# Antibody contacts with a bacterial helical protein

The target is a bacterial tetrapyrrole biosynthesis glutamyl-tRNA reductase dimerisation domain-containing protein: MSKLFFDQLLVLDEVEGEIKKIAKTREEKEELWGLVDEMVHHRVLGCVLDKLPRENHEEFLERFHAAPQDESLLDYLKEKIGDNIDELIRQEIGDLAFELLEDIRAEKK

The starting binder is an antibody Fv: VH: QVQLVQSGAEVKKPGASVKVSCKASGYRFTDYTLNWVRQATGQGLEWMGWMDPKHGYTGYAQKFQGRVTMTRNTSISTAYMELSSLRSEDTAVYYCARRVLVRSGSHSYTKIVWGQGTTVTVSS VL: QSVLTQPPSVSAAPGQKVTISCSGSSSNIGSNYVYWYQQLPGTAPKLLIYSNSNRASGIPDRFSGSKSGTSATLGITGLQTGDEADYYCGTMGYYPFSPPVFGGGTKLTVL

The two are predicted to dock like this:
Amino acid sequence: MSKLFFDQLLVLDEVEGEIKKIAKTREEKEELWGLVDEMVHHRVLGCVLDKLPRENHEEFLERFHAAPQDESLLDYLKEKIGDNIDELIRQEIGDLAFELLEDIRAEKK
Amino acid sequence: QVQLVQSGAEVKKPGASVKVSCKASGYRFTDYTLNWVRQATGQGLEWMGWMDPKHGYTGYAQKFQGRVTMTRNTSISTAYMELSSLRSEDTAVYYCARRVLVRSGSHSYTKIVWGQGTTVTVSS
Amino acid sequence: QSVLTQPPSVSAAPGQKVTISCSGSSSNIGSNYVYWYQQLPGTAPKLLIYSNSNRASGIPDRFSGSKSGTSATLGITGLQTGDEADYYCGTMGYYPFSPPVFGGGTKLTVL
């Protein structure tokens, strides 16, 4: 089911748990996951492009737009940024998950 | 509550540029993507692009590549859209917009919260 | 040119029913949930229907939505003069997979 080259780095179990509590139907769950997917996609790309040398942005974006699920993109990023790119992405996803949980829990008030 | 307040109407000549601002409140500005959408008089809505306020990364609709720049100033929770080389067909209402979580009774979903719109008129 | 096709206008008398169609393709309506918006003059669009057929909070049950294949339909029964507005269909995607797309709008006149 992977839609993105970094899907294996995702840890969103707590977010999933909160969505299950507040969304009653499959359609509502998918609606909320649509918001999460948008945030994950944009935030990870922002993180990657901040670290990727500017001369590599065009090639990366062309390959990403052509095949966003292609796991070789992660190898490309390791080559151009460094082997710690997995941890940087995991950290960004963790920050995002924390932010989402705060918003979901605050909306319960 | 989430609010998006935009700058006022603009009148421009062809060939000029316009920069529209969108000040956000009621949430942490860097947490959520902002979109820009325009609507010409008597026409439908046209998505222009999105901007991630945390990192400043953007994605533009192909039609606007090379003419649009979307930026932000996180210290004042404000996003900007600048459109250059204006033409008469760029006359429109320009909106900033954000997808928000809605919880109402037992239902949860998302909707778009829109700014009030900024009218840009391009005439010679 | 809007990506999704809607009739430019529809009309009916108070109390009657109208439907507004929205035609797209497999890459937009076929792959994504459809949303319907009401836009009164001088205002931003207001959400009526999310996820093909679900009414947003505060929307009366005389508004209904459906999707079949690459087409969607907004139904409005018991028409009131206050329903006179522009109505848009759209999908809520994200770049670069499925960017948000909208219909050209349908002007509803209540005669």

The site is mostly helical. It combines acidic stretches (E27 to E38, E92 to E107), hydrophobic side chains (L32, L35, M39, L45, F64) and a polar run of H41, H42 and R43.

Binder residues are marked HC (heavy chain) or LC (light chain), and unmarked residues belong to the target. Numbering is sequential along each chain. All structures and binding outcomes here are computed, not measured. Each mutant is made from the baseline, the best design so far, and compared with it.

## The heavy-chain loops and the acidic helices

In CDR-H1, HC R28 forms a salt bridge with E102, while HC Y32 lies against L35 and M39 and hydrogen-bonds to D103. What does HC R28→L/Y32→Q do?

Result: The mutant is far inferior by the score, and the model cannot place it reliably on the target. Losing the charge pair, the aromatic packing or both could be responsible.

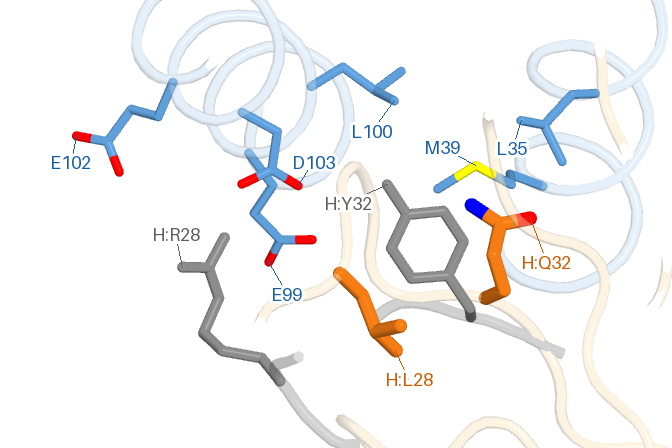
HC R28→L/Y32→Q is shown near L35, M39, E102 and D103, with old side chains gray, new ones orange and target residues blue. Throughout, dashed lines are the polar contacts of just the one model drawn; the description keeps to bonds found in a majority of the models.

HC R99, in CDR-H3, pairs with the charge of E31, hydrogen-bonds to its backbone and touches G34 and L35. How does HC R99→W fare?

Result: It is strongly disfavored by the calculation, with no dependable binding geometry. A bulky, neutral indole probably cannot replace a flexible cation on this acidic helix.

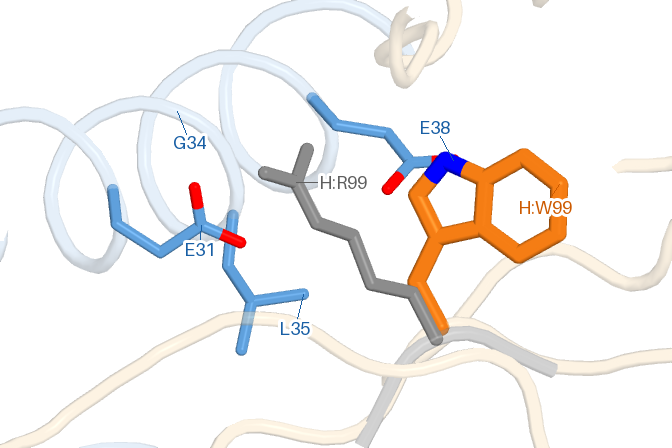
HC R99→W is overlaid on the earlier pose beside E31, G34, L35 and E38.

Further along that loop, HC R103 rests against I22 and K108 and hydrogen-bonds to the I104 backbone. What follows from HC R103→H?

Result: The two designs are about level by the score, so the baseline stays. Histidine touches I22 and E107, and HC R99 gains a salt bridge to E38. The new contacts may offset the lost backbone bond.

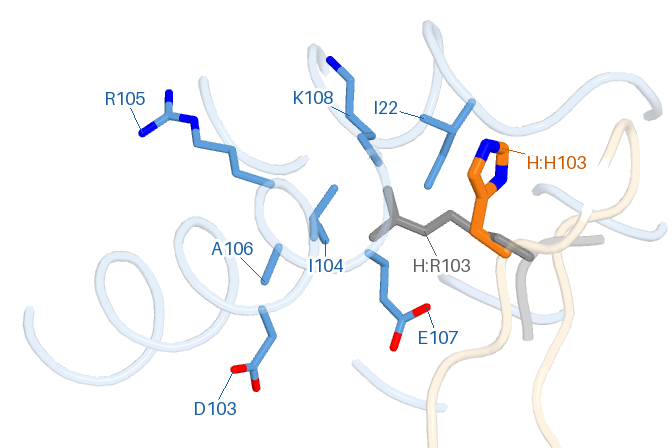
HC R103→H is shown with I22, I104, E107 and K108.

HC R99 pairs with E31, and the framework residue LC Y50 hydrogen-bonds to E28. What is the effect of HC R99→M/LC Y50→H?

Result: The pair is computed to be highly unfavorable, and its placement is uncertain. Methionine is flexible but uncharged, which fits a need for the cation, although the framework change may also contribute.

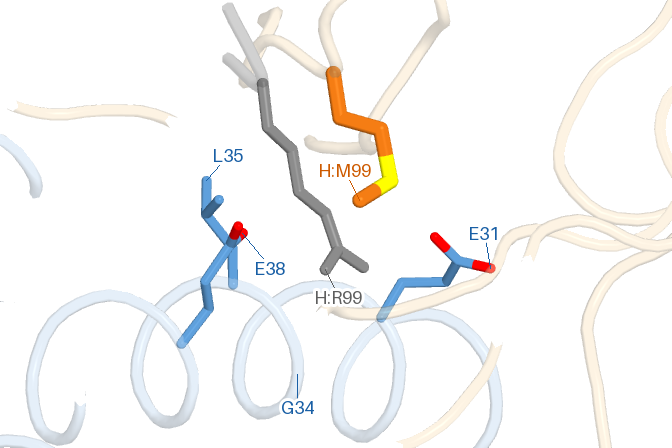
HC R99→M is shown with E31, G34, L35 and E38.

HC Y32 reaches L35, M39 and D103. What happens with HC Y32→A alone?

Result: The mutant is far inferior by the score and yields no trustworthy complex. Tyrosine likely suits this mixed patch by offering a ring to the hydrophobic residues and a hydroxyl to the aspartate. Alanine offers neither.

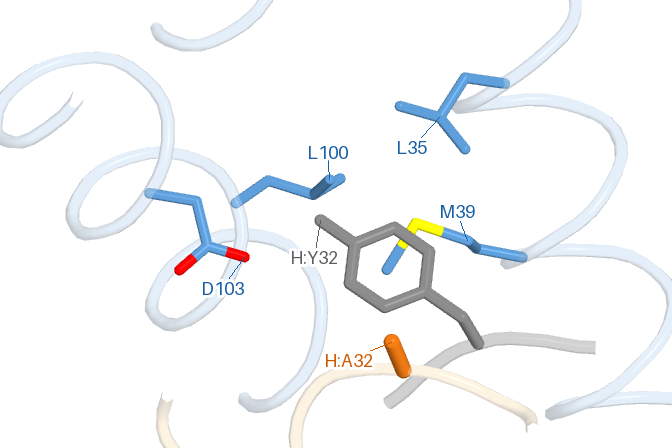
HC Y32→A appears among L35, M39, L100 and D103.

In CDR-H3, HC T110 hydrogen-bonds to E31 through backbone and side chain, and fits against E31 and L35. How does HC T110→S compare?

Result: It is heavily disfavored by the calculation. Serine keeps the hydrogen bonds but loses the packing, suggesting that threonine's methyl group fills an important space.

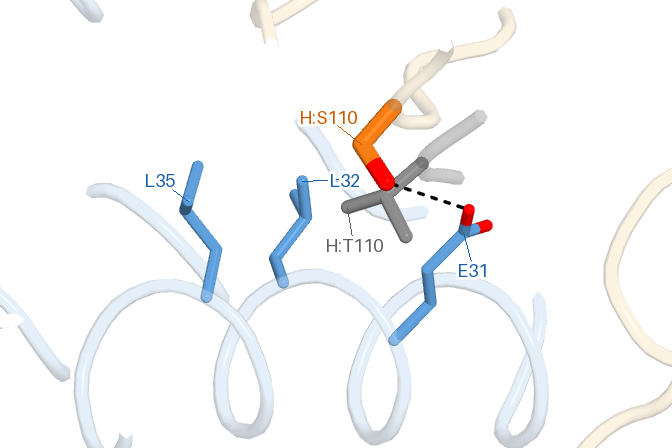
HC T110→S is drawn beside E31, L32 and L35.

In the same loop, HC S106 only grazes I22, K24 and E28, while HC H107 hydrogen-bonds to E28. What does HC S106→Q/H107→Y do?

Result: It is computed to be very unfavorable, with no reliable docked arrangement. The larger side chains may crowd the loop or disturb the E28 bond, but their effects cannot be separated.

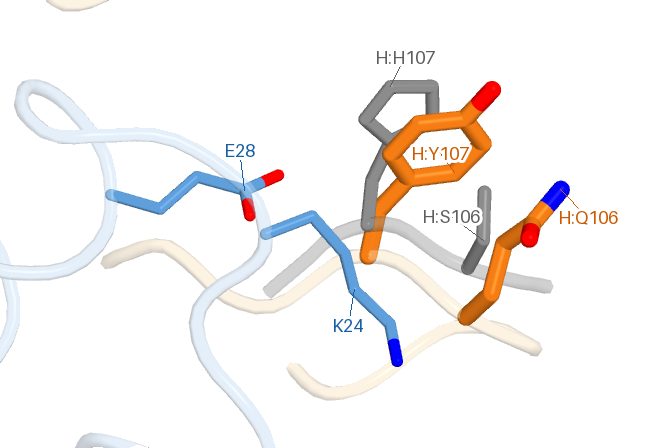
HC S106→Q/H107→Y is shown with K24 and E28.

## The helix from E31 to H42 and its surroundings

LC S53 in CDR-L2 has no persistent target contact, and LC Y95 in CDR-L3 hydrogen-bonds to H41 through its own backbone. How does LC S53→I/Y95→L fare?

Result: The mutant is inferior by the score. LC I53 stays out of steady contact, and LC L95 leans on H41 without the hydrogen bond. Neighboring LC Y94 trades D37 and H41 for G34, so a shifted loop may be the cost, though neither change is isolated.

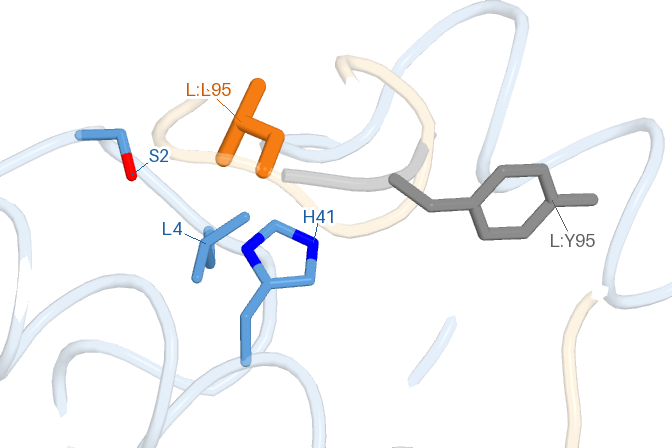
LC Y95→L is shown near S2, L4 and H41, with the old binder overlaid on the new pose.

HC T33 in CDR-H1 touches and hydrogen-bonds to H42, while HC R103 meets I22, I104 and K108. What comes of HC T33→Y/R103→E?

Result: It is strongly disfavored by the calculation, and its contacts cannot be assigned with confidence. Tyrosine might be too large beside H42, or glutamate might be repelled by E107 and D103.

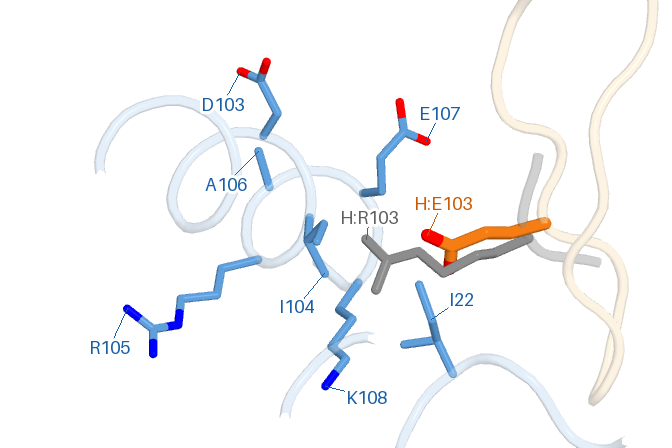
HC R103→E is drawn with I22, D103, I104, E107 and K108.

HC R99 holds E31 and lies along G34 and L35. What does HC R99→Y do?

Result: This mutant is far inferior by the score, with no convincing fit to the target. Tyrosine can donate a hydrogen bond but, like tryptophan and methionine, lacks the positive charge this position appears to need.

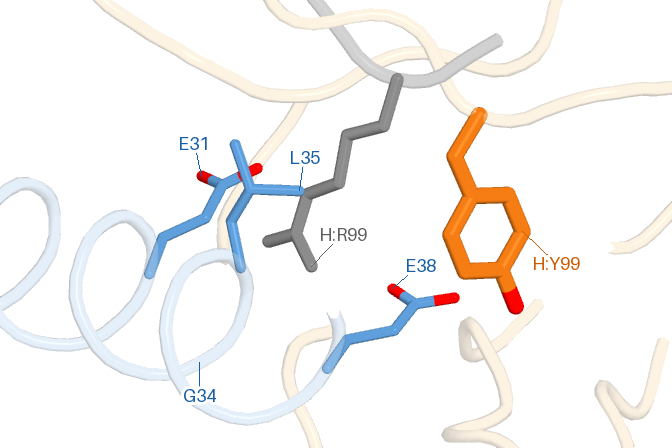
HC R99→Y appears beside E31, G34, L35 and E38.

## The light-chain loops

LC Y33 in CDR-L1 touches and hydrogen-bonds to E30, and the LC Y95 backbone bonds to H41. How does LC Y33→F/Y95→N compare?

Result: It is favored by the calculation and becomes the baseline. Those hydrogen bonds disappear, but LC F33 spreads across E27, E30 and E31, and LC N95 rests on H41. E38 gains a backbone hydrogen bond with LC Y94 and a salt bridge with HC R99. Better seating along this helix may explain the gain, which belongs to the two changes together.

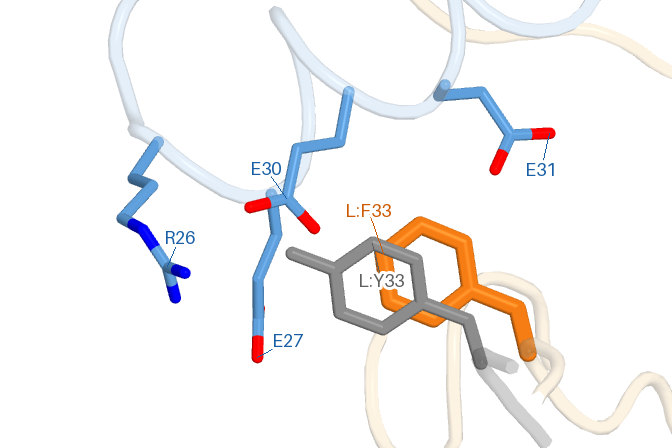
LC Y33→F is shown with R26, E27, E30 and E31.

In this baseline, LC P96 of CDR-L3 touches H41, H42 and L45. What is the effect of LC P96→I?

Result: The mutant is superior by the score and is carried forward. Isoleucine keeps those contacts and also reaches F64, probably filling the hydrophobic patch more fully than the compact proline ring.

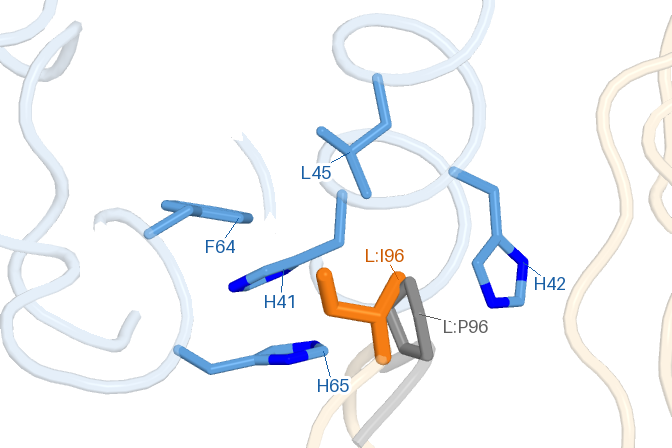
LC P96→I appears among H41, H42, L45, F64 and H65.

Beside it, LC F97 now lies against F64, H65 and P68. What happens with LC F97→S?

Result: The change is computed to be unfavorable, so phenylalanine stays. Serine makes no lasting target contact and is presumably too small and polar to cover this cluster of rings.

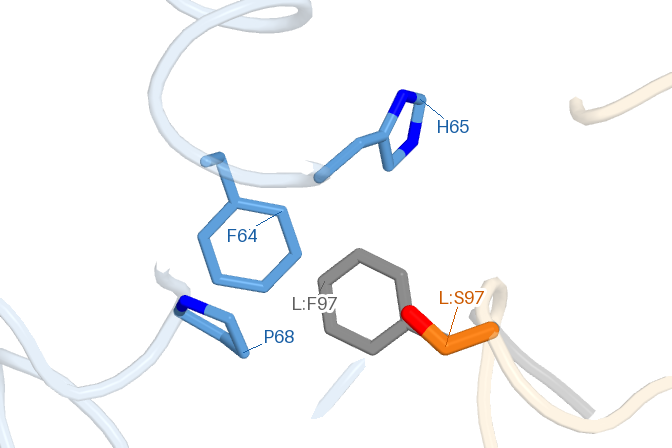
LC F97→S is drawn with F64, H65 and P68.

## The heavy chain and the C-terminal helix

HC T33 bonds to H42, and HC L101 in CDR-H3 nestles against L32, I104 and E107. How does HC T33→N/L101→N fare?

Result: It is heavily disfavored by the calculation, and no reliable complex emerges. A polar amide between L32 and I104 is a plausible cost, as is disturbing the H42 contact.

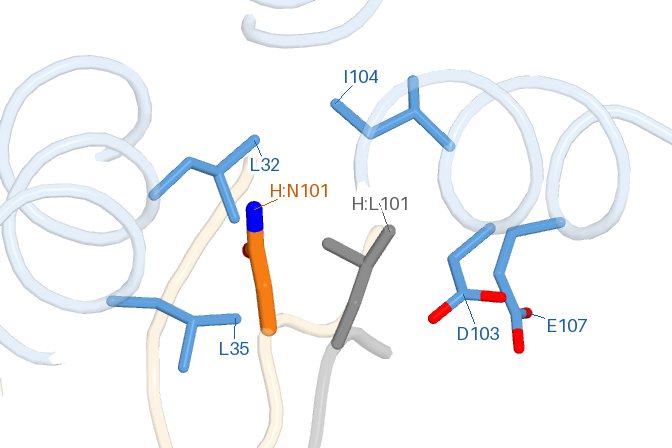
HC L101→N is overlaid on the earlier pose near L32, L35, I104 and E107.

HC D31 in CDR-H1 bonds to R43 through its backbone, touches E99 and sits near the negative charges of E99 and D103. What does HC D31→T do?

Result: It is computed to be favorable and becomes the baseline. Threonine stays against E99 and now hydrogen-bonds to it. Replacing a repelled carboxylate with a neutral donor is the likely benefit.

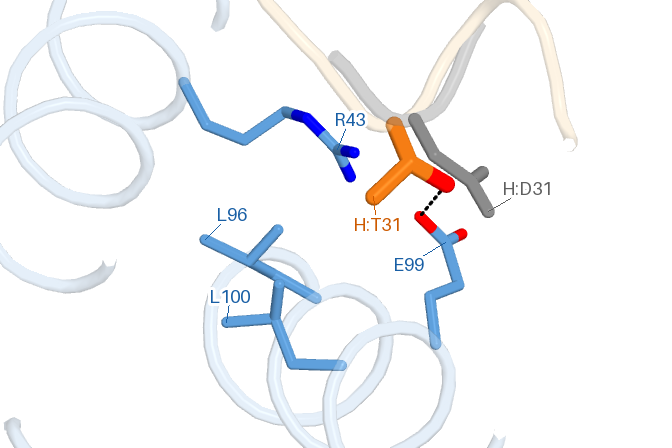
HC D31→T is shown with R43, L96, E99 and L100.

## The whole interface

The best design carries HC D31→T and LC Y33→F/Y95→N/P96→I, and is far superior to the start by the score: VH: QVQLVQSGAEVKKPGASVKVSCKASGYRFTTYTLNWVRQATGQGLEWMGWMDPKHGYTGYAQKFQGRVTMTRNTSISTAYMELSSLRSEDTAVYYCARRVLVRSGSHSYTKIVWGQGTTVTVSS VL: QSVLTQPPSVSAAPGQKVTISCSGSSSNIGSNFVYWYQQLPGTAPKLLIYSNSNRASGIPDRFSGSKSGTSATLGITGLQTGDEADYYCGTMGYNIFSPPVFGGGTKLTVL

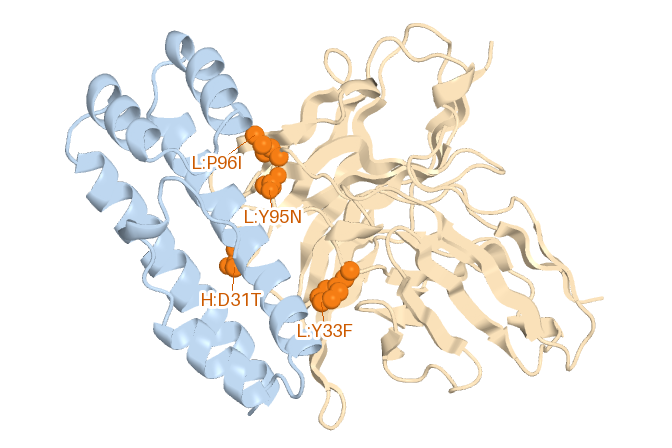
The final complex shows the target in pale blue and the binder in pale orange, with changed side chains as orange spheres.

Along the target's E31 helix, the predictions favor a cation at HC R99 and both the hydroxyl and methyl of HC T110. HC Y32 supplies a ring and a hydrogen-bond donor between M39 and D103, while neutral HC T31 suits E99. Around L45, F64 and P68, the preference is for substantial hydrophobic side chains, LC I96 and LC F97.

Evidence from paired changes is less specific. It supports adopting LC F33 with LC N95, and keeping cationic HC R28, small HC T33, hydrophobic HC L101 and polar HC S106 and HC H107. HC position 103 tolerates histidine.

The predictions argue against neutralizing HC R99, placing an acid beside E99 and D103, or trimming side chains that cover hydrophobic patches, even when their hydrogen bonds survive.